The starting design is an 82-residue minibinder against the epsilon chain of ATP synthase from Cyanophyceae.

Target: MTLTVQVVTPAGVVWQAIAQEVILPSTTGHLGVLSGHIPLMTFIDTGVMRVRTGQEWMAIAVMNGFAQIGADEVTVIVNGAECGNQIDRQVAQADVDAATEQVTQAESRRDRIKADQALKRAQVRLKATQET

Starting design: DKEELFNFYESVIDELEKKYAGDEKARKKLEEARKKLKEARKNPGSPDAKFKVFFVAVALYKLSGNEKIKRYAVYLFLRFLA

Folding the sequences together gives this model.
Amino acid sequence: MTLTVQVVTPAGVVWQAIAQEVILPSTTGHLGVLSGHIPLMTFIDTGVMRVRTGQEWMAIAVMNGFAQIGADEVTVIVNGAECGNQIDRQVAQADVDAATEQVTQAESRRDRIKADQALKRAQVRLKATQET
Amino acid sequence: DKEELFNFYESVIDELEKKYAGDEKARKKLEEARKKLKEARKNPGSPDAKFKVFFVAVALYKLSGNEKIKRYAVYLFLRFLA
Repeated sequence: MTLTVQVVTPAGVVWQAIAQEVILPSTTGHLGVLSGHIPLMTFIDTGVMRVRTGQEWMAIAVMNGFAQIGADEVTVIVNGAECGNQIDRQVAQADVDAATEQVTQAESRRDRIKADQALKRAQVRLKATQET
Repeated sequence: DKEELFNFYESVIDELEKKYAGDEKARKKLEEARKKLKEARKNPGSPDAKFKVFFVAVALYKLSGNEKIKRYAVYLFLRFLA
């Protein structure tokens, strides 16, 4: 038994496949999805989504959004997504370093919020390279 | 703006209802989508509105064969969510 999975952004479908298992970064924690899962809609937090095809796991960095589960379909609509195996780890690490510095140098509440968001995005992208 | 989403989604539902006039399952899905869209329009700031608009967004995404319409529906939903 399998799931049909689509990861969608405003730029189009970033990833789609037939999978046996999906783990979503729901705002309430990790949400595991197998074939036969009851219908559910959930918020997606910025984090690493994992998809199992056969015996191999893939990691996908996703930005915040929503997911719909039902009828053995998983539709993920998010602000951004990148497959972990297509992210250069050294670039991702440099982005984390730069974003960390921006947080320490932020002087206003608005600048701090933007820096925190950039850091979170950078950390998730790096994590996705490590879990591929 | 939120009004842009509601007007666009409604126009796409109108188009899809014509396209799927002979498809009972799709017609029922579009009727449900229209109902949820109307309910969300009455109280767009509520958490319930986000789930209702998401239901509609997914329905339009799955039923439309036009990539530009699909992408714009996704963009408008994500803007509504923010």

The binder lays its third and fourth helices across the target's strands, covering a hydrophobic patch that includes Val8, Met41, Phe43, Phe66 and Ile77. Binder Lys62 adds polar links to target Glu73 and Thr75. None of these binders has been made or assayed; all structures and outcomes are computed.

## Step 1: Lys50 and Val74

Binder Lys50 rests against target Phe43, and Val74 against target Val8, Pro10 and Ile77. What happens with glutamine in place of Lys50 and alanine in place of Val74?

Prediction: A large loss, with no reliable placement of the binder. Both side chains shorten, but their effects cannot be separated.

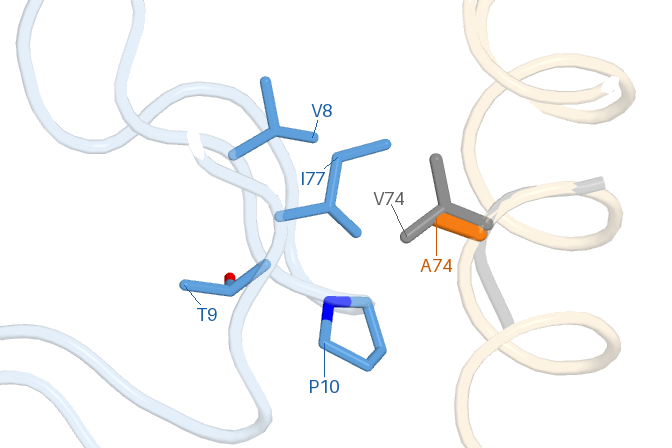
Alanine in place of Val74 near target Val8, Pro10 and Ile77, with the old side chain gray, the new orange and target residues blue. Throughout, dashed lines are the polar contacts of just the one model drawn; the description keeps to bonds found in a majority of the models.

## Step 2: Lys62 and Leu81

Binder Lys62 forms a salt bridge with target Glu73 and hydrogen-bonds to Thr75; Leu81 meets target Gly65 and Phe66. How do threonine in place of Lys62 and methionine in place of Leu81 fare?

Prediction: The design ranks far lower, and its position is uncertain. Threonine cannot form the salt bridge, which may contribute.

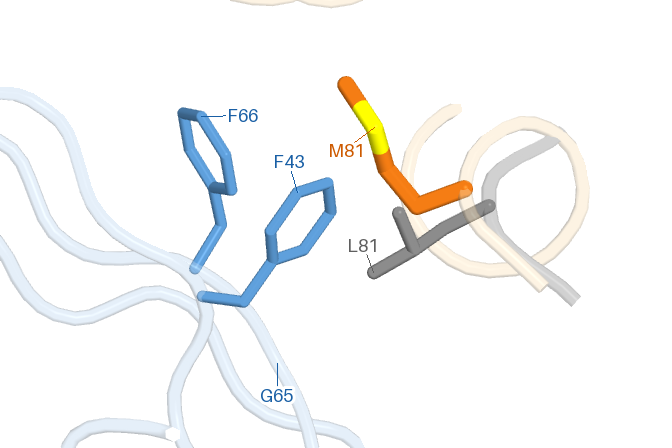
Methionine in place of Leu81, with target Phe43, Gly65 and Phe66.

## Step 3: Phe51

Binder Phe51 sits against target Met41, Phe43 and Phe66. What does tyrosine in place of Phe51 do?

Prediction: A gain, making this the current lead. The ring keeps all three partners, so the contacts do not explain the hydroxyl's benefit.

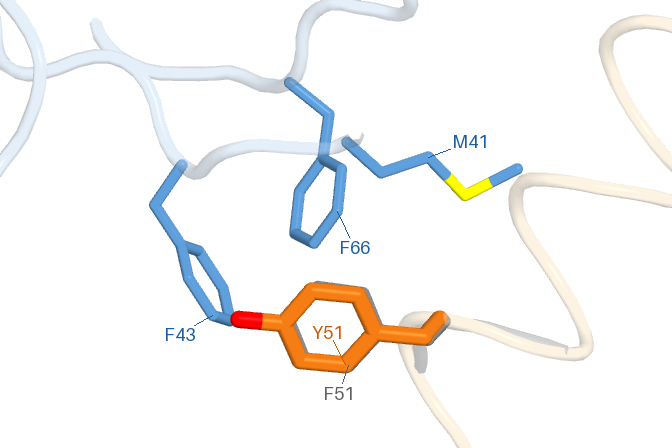
Tyrosine in place of Phe51, with target Met41, Phe43 and Phe66.

## Step 4: Phe77 and Leu78

Binder Phe77 touches target Phe66, while Leu78 nestles among target Pro10, Ile77, Val78 and Asn79. What follows from tyrosine in place of Phe77 and methionine in place of Leu78?

Prediction: The effect is strongly negative. Both keep their partners, but binder Leu81 loses target Phe43, suggesting that the helix fits differently.

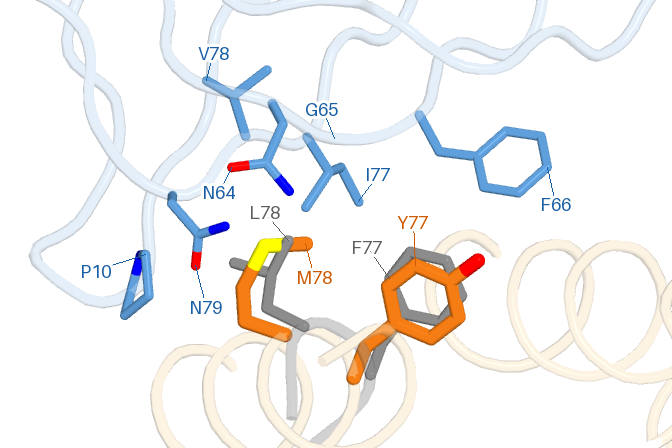
Tyrosine in place of Phe77 and methionine in place of Leu78, near target Pro10, Phe66 and Ile77.

## Step 5: Phe54 and Phe55

Binder Phe54 spans target Met41, Phe66, Ala67, Gln68 and Ile77; Phe55 also meets Met41. What about lysine in place of Phe54 and tyrosine in place of Phe55?

Prediction: A large loss, without a dependable docking arrangement. Burying a charge in this greasy patch could be costly, though the tyrosine may also matter.

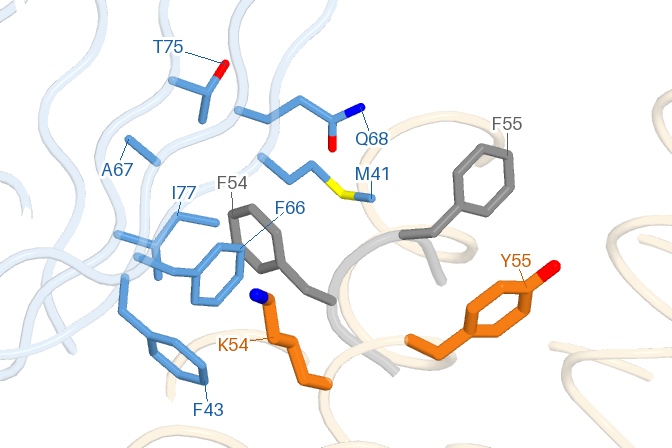
Lysine in place of Phe54 and tyrosine in place of Phe55, near target Met41, Phe66 and Gln68.

## Step 6: Lys62

Binder Lys62 links target Glu73 and Thr75. How does arginine in place of Lys62 compare?

Prediction: It ranks far lower, although the salt bridge and hydrogen bond both survive. The contacts offer no explanation; perhaps the bulkier charged group fits less well.

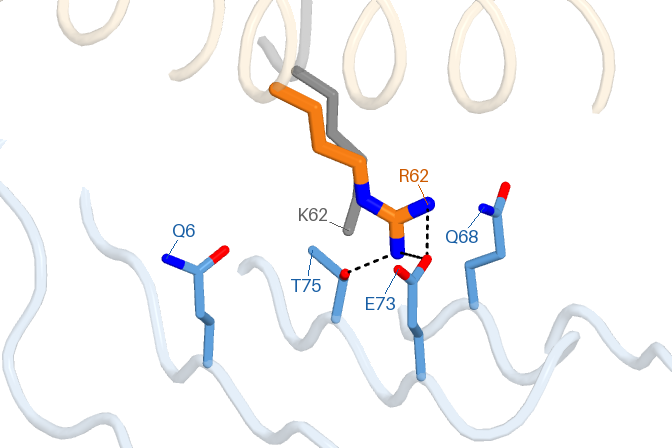
Arginine in place of Lys62, with target Glu73 and Thr75.

## Step 7: Leu81

Binder Leu81 now covers target Phe43, Gly65 and Phe66. What comes of asparagine in place of Leu81?

Prediction: A large loss. Asparagine retains only Phe66, and a polar amide probably suits these rings poorly. A new hydrogen bond from binder Arg71 to the backbone of target Ala11 does not compensate.

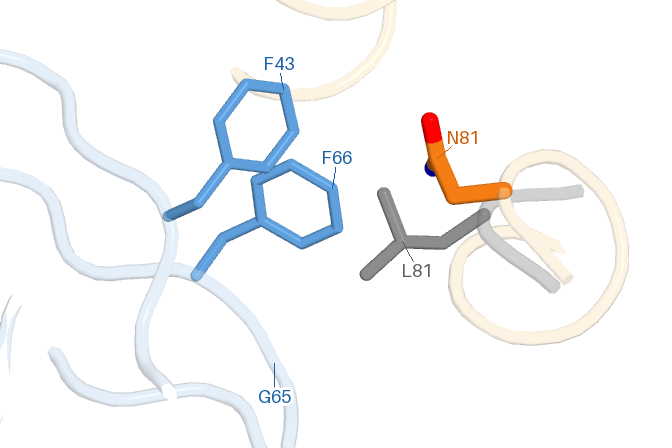
Asparagine in place of Leu81, with target Phe43, Gly65 and Phe66.

## Step 8: Tyr61 and Val74

Binder Tyr61 leans on target Val8, and Val74 on target Val8, Thr9, Pro10 and Ile77. What results from valine in place of Tyr61 and alanine in place of Val74?

Prediction: The effect is positive, and this becomes the current lead. Both new residues only graze the target, but binder Val58, Lys62 and Arg71 gain packing against target Thr75, Glu73 and Pro10, respectively, while contacts with Phe43 and Gly65 lapse elsewhere. Smaller side chains may let the helices settle differently. Alanine here also appeared in step 1, so context evidently matters.

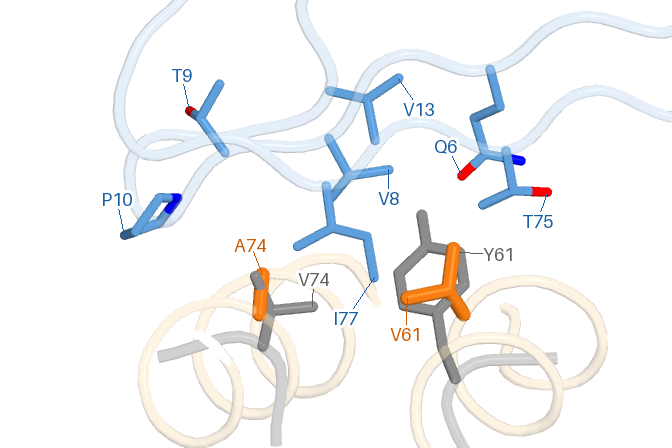
Valine in place of Tyr61 and alanine in place of Val74, near target Val8, Pro10 and Ile77.

## Step 9: Ala74 and Leu81

Binder Ala74 brushes target Val8, Thr9, Pro10 and Ile77; Leu81 meets target Phe43 and Phe66. Where do glycine in place of Ala74 and tyrosine in place of Leu81 leave the design?

Prediction: It ranks much lower. Glycine only skims Ile77, tyrosine finds no lasting partner, and binder Arg71 leaves target Pro10 and Ala11. The fourth helix may have loosened.

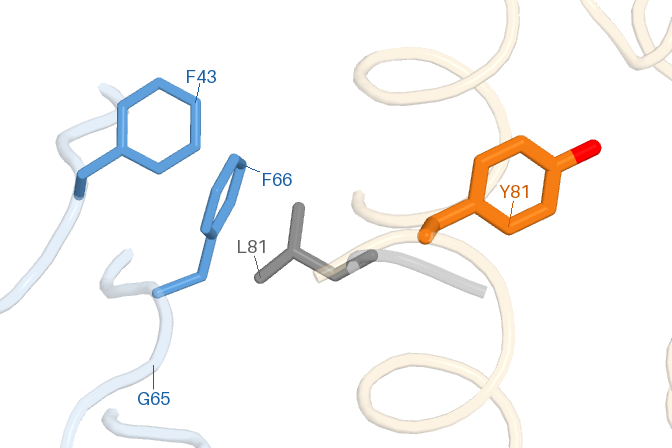
Tyrosine in place of Leu81, with target Phe43, Gly65 and Phe66.

## Step 10: Phe77 and Leu81

Binder Phe77 and Leu81 share target Phe66, and Leu81 also reaches Phe43. What happens with leucine in place of Phe77 and histidine in place of Leu81?

Prediction: A loss. Leucine adds target Ile77, but histidine misses Phe43, possibly another sign that this spot prefers a nonpolar side chain.

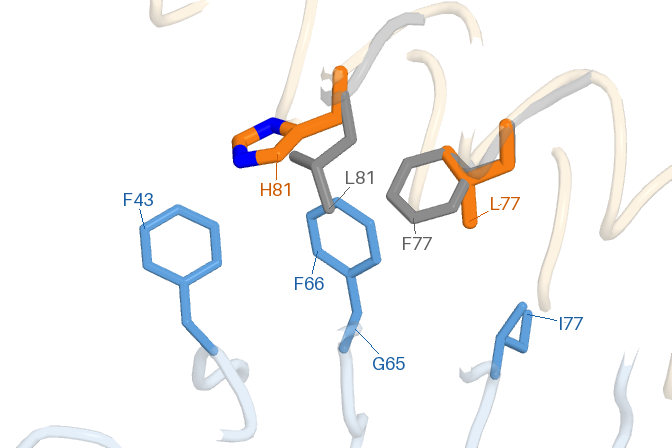
Leucine in place of Phe77 and histidine in place of Leu81, near target Phe43, Phe66 and Ile77.

## Step 11: Val58 and Tyr75

Binder Val58 contacts target Gln68 and Thr75, and binder Tyr75 contacts target Pro10. What is the effect of alanine in place of each?

Prediction: Essentially no change, and the current lead stays. The alanines still reach Thr75 and Pro10, suggesting that the extra bulk is dispensable.

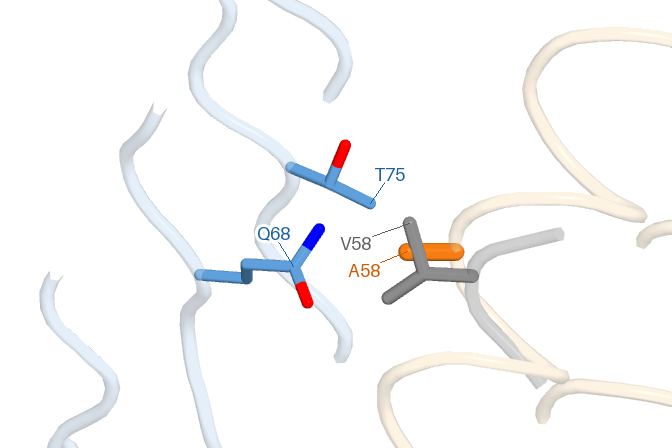
Alanine in place of Val58, with target Gln68 and Thr75.

## Step 12: Asp1

Binder Asp1 has no persistent partner on the target. Does serine in place of Asp1 matter?

Prediction: The effect is about neutral, probably because serine also stays clear of the interface. The mutation is not kept.

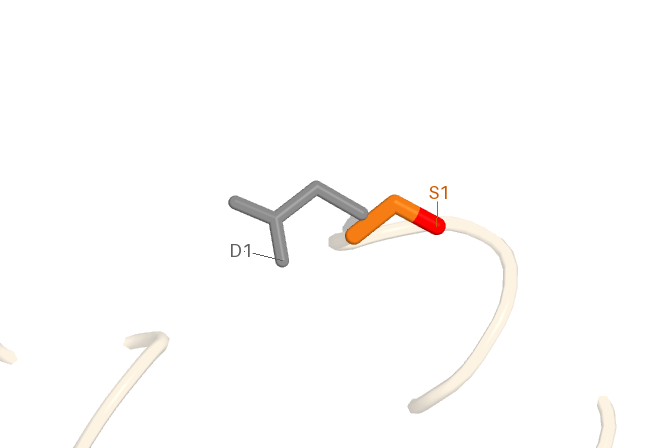
Serine in place of Asp1, with no target residue near enough to draw.

## Step 13: Phe55 and Arg71

Binder Phe55 touches target Met41, and Arg71 lies along target Pro10, Ala11 and Gly12. How do leucine in place of Phe55 and tyrosine in place of Arg71 perform?

Prediction: The effect is strongly negative, and the binder cannot be placed with confidence. A rigid ring may follow that turn less well than flexible arginine, but either mutation could be responsible.

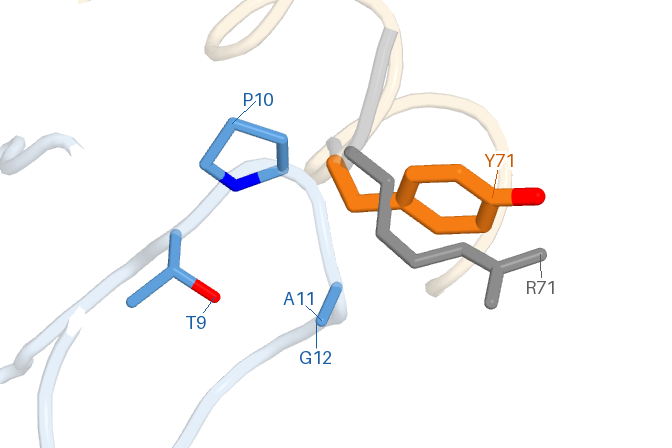
Tyrosine in place of Arg71, with target Pro10, Ala11 and Gly12.

## Step 14: Phe55 and Glu67

Binder Phe55 meets target Met41, while Glu67 just reaches target Val13. What does tyrosine in place of each bring?

Prediction: A large loss. The Met41 contact holds and the Val13 contact firms up, but binder Leu81 loses target Phe43. These shifts do not clearly explain so steep a drop.

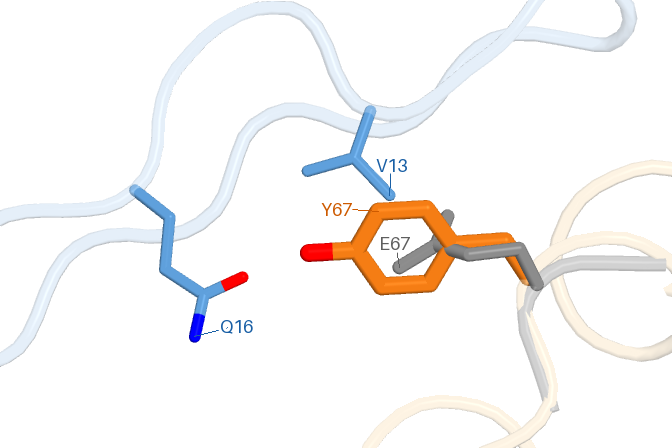
Tyrosine in place of Glu67, with target Val13 and Gln16.

## Step 15: Phe54 and Val58

Binder Phe54 covers target Met41, Phe66, Ala67, Gln68 and Ile77; Val58 meets target Gln68 and Thr75. What follows from glycine in place of Phe54 and serine in place of Val58?

Prediction: The design ranks higher and becomes the current lead. Glycine only grazes Phe66, while serine keeps both polar neighbors. Binder Lys29 gains a salt bridge to target Glu73, and Tyr51 and Val61 pack against target Phe43 and Val8, though Tyr51 and Leu81 leave Phe66. Removing bulk may let the binder reseat, but neither mutation can be credited alone.

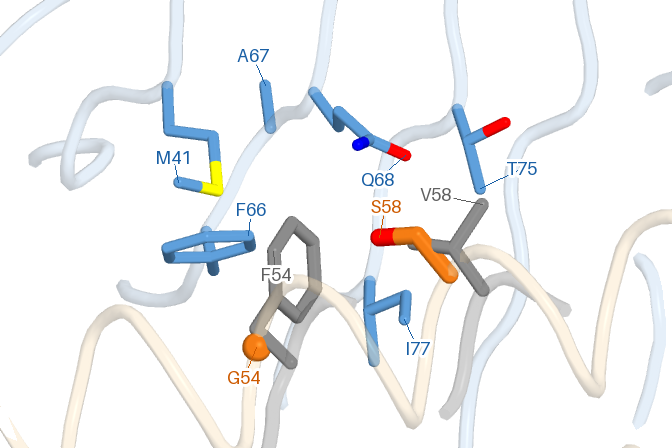
Glycine in place of Phe54 and serine in place of Val58, near target Phe66, Gln68 and Thr75.

## Step 16: Ser58 and Leu78

Binder Ser58 adjoins target Gln68 and Thr75; Leu78 sits among target Pro10, Ile77, Val78 and Asn79. What about arginine in place of Ser58 and serine in place of Leu78?

Prediction: A large loss, with no trustworthy binding geometry. Arginine may crowd its site, and serine may leave a hydrophobic gap.

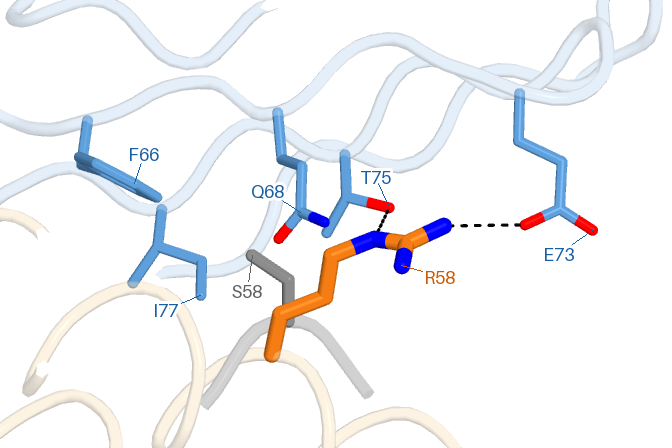
Arginine in place of Ser58, near target Gln68, Glu73 and Thr75.

## Step 17: Lys50 and Val61

Binder Lys50 touches target Phe43, and Val61 touches target Val8. How do valine in place of Lys50 and glutamine in place of Val61 fare?

Prediction: Little difference, so neither is kept. Valine holds Phe43, and glutamine adds a backbone hydrogen bond with target Gln6 and packing against Thr75 and Ile77. Binder Leu81 loses Phe43, perhaps offsetting these additions.

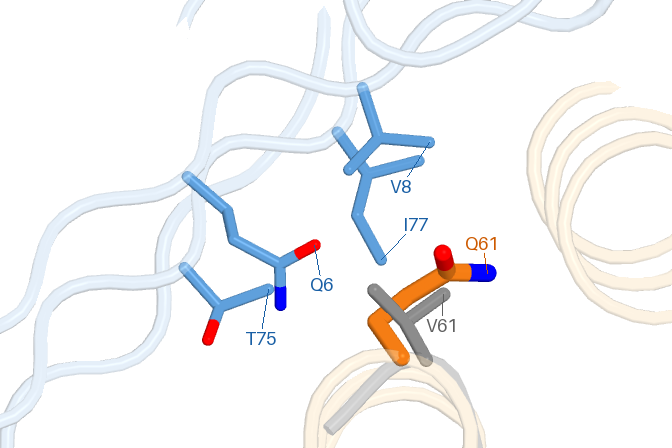
Glutamine in place of Val61, with target Gln6, Val8, Thr75 and Ile77.

## The resulting design

The best design comes from step 15 and carries Tyr51, Gly54, Ser58, Val61 and Ala74. It ranks far higher than the start, with a confidently predicted interface.

Final design: DKEELFNFYESVIDELEKKYAGDEKARKKLEEARKKLKEARKNPGSPDAKYKVGFVASALVKLSGNEKIKRYAAYLFLRFLA

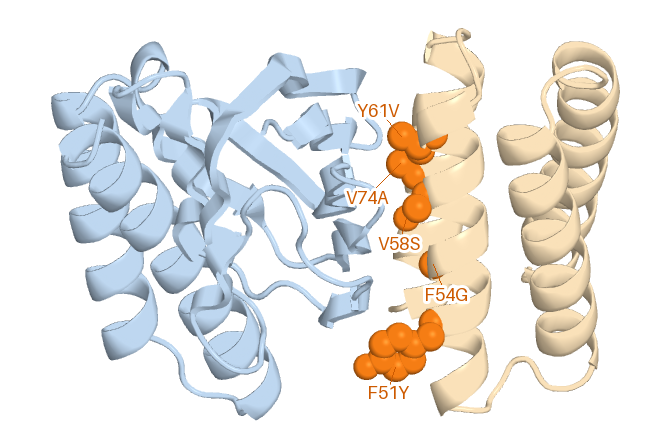
The final complex, with the target pale blue, the binder pale orange and side chains that differ from the start as orange spheres.

## What this target wants

The predictions favor hydrophobic cover at binder Tyr51, Phe77, Leu78 and Leu81, over target Met41, Phe43, Phe66, Ile77 and Pro10. They favor lysine specifically at binder position 62, which shares target Glu73 with Lys29. Binder Lys70 hydrogen-bonds to target Gln6, and Arg71 lines the target's Pro10 turn.

Smaller residues at binder positions 54, 58, 61 and 74 are favored in the pairs tried, so more contact is not always better. The predictions argue against arginine at 62 and asparagine at 81. With less certainty, because those mutations came in pairs, they also discourage lysine at 54, arginine at 58, and replacing Phe55 or Leu78.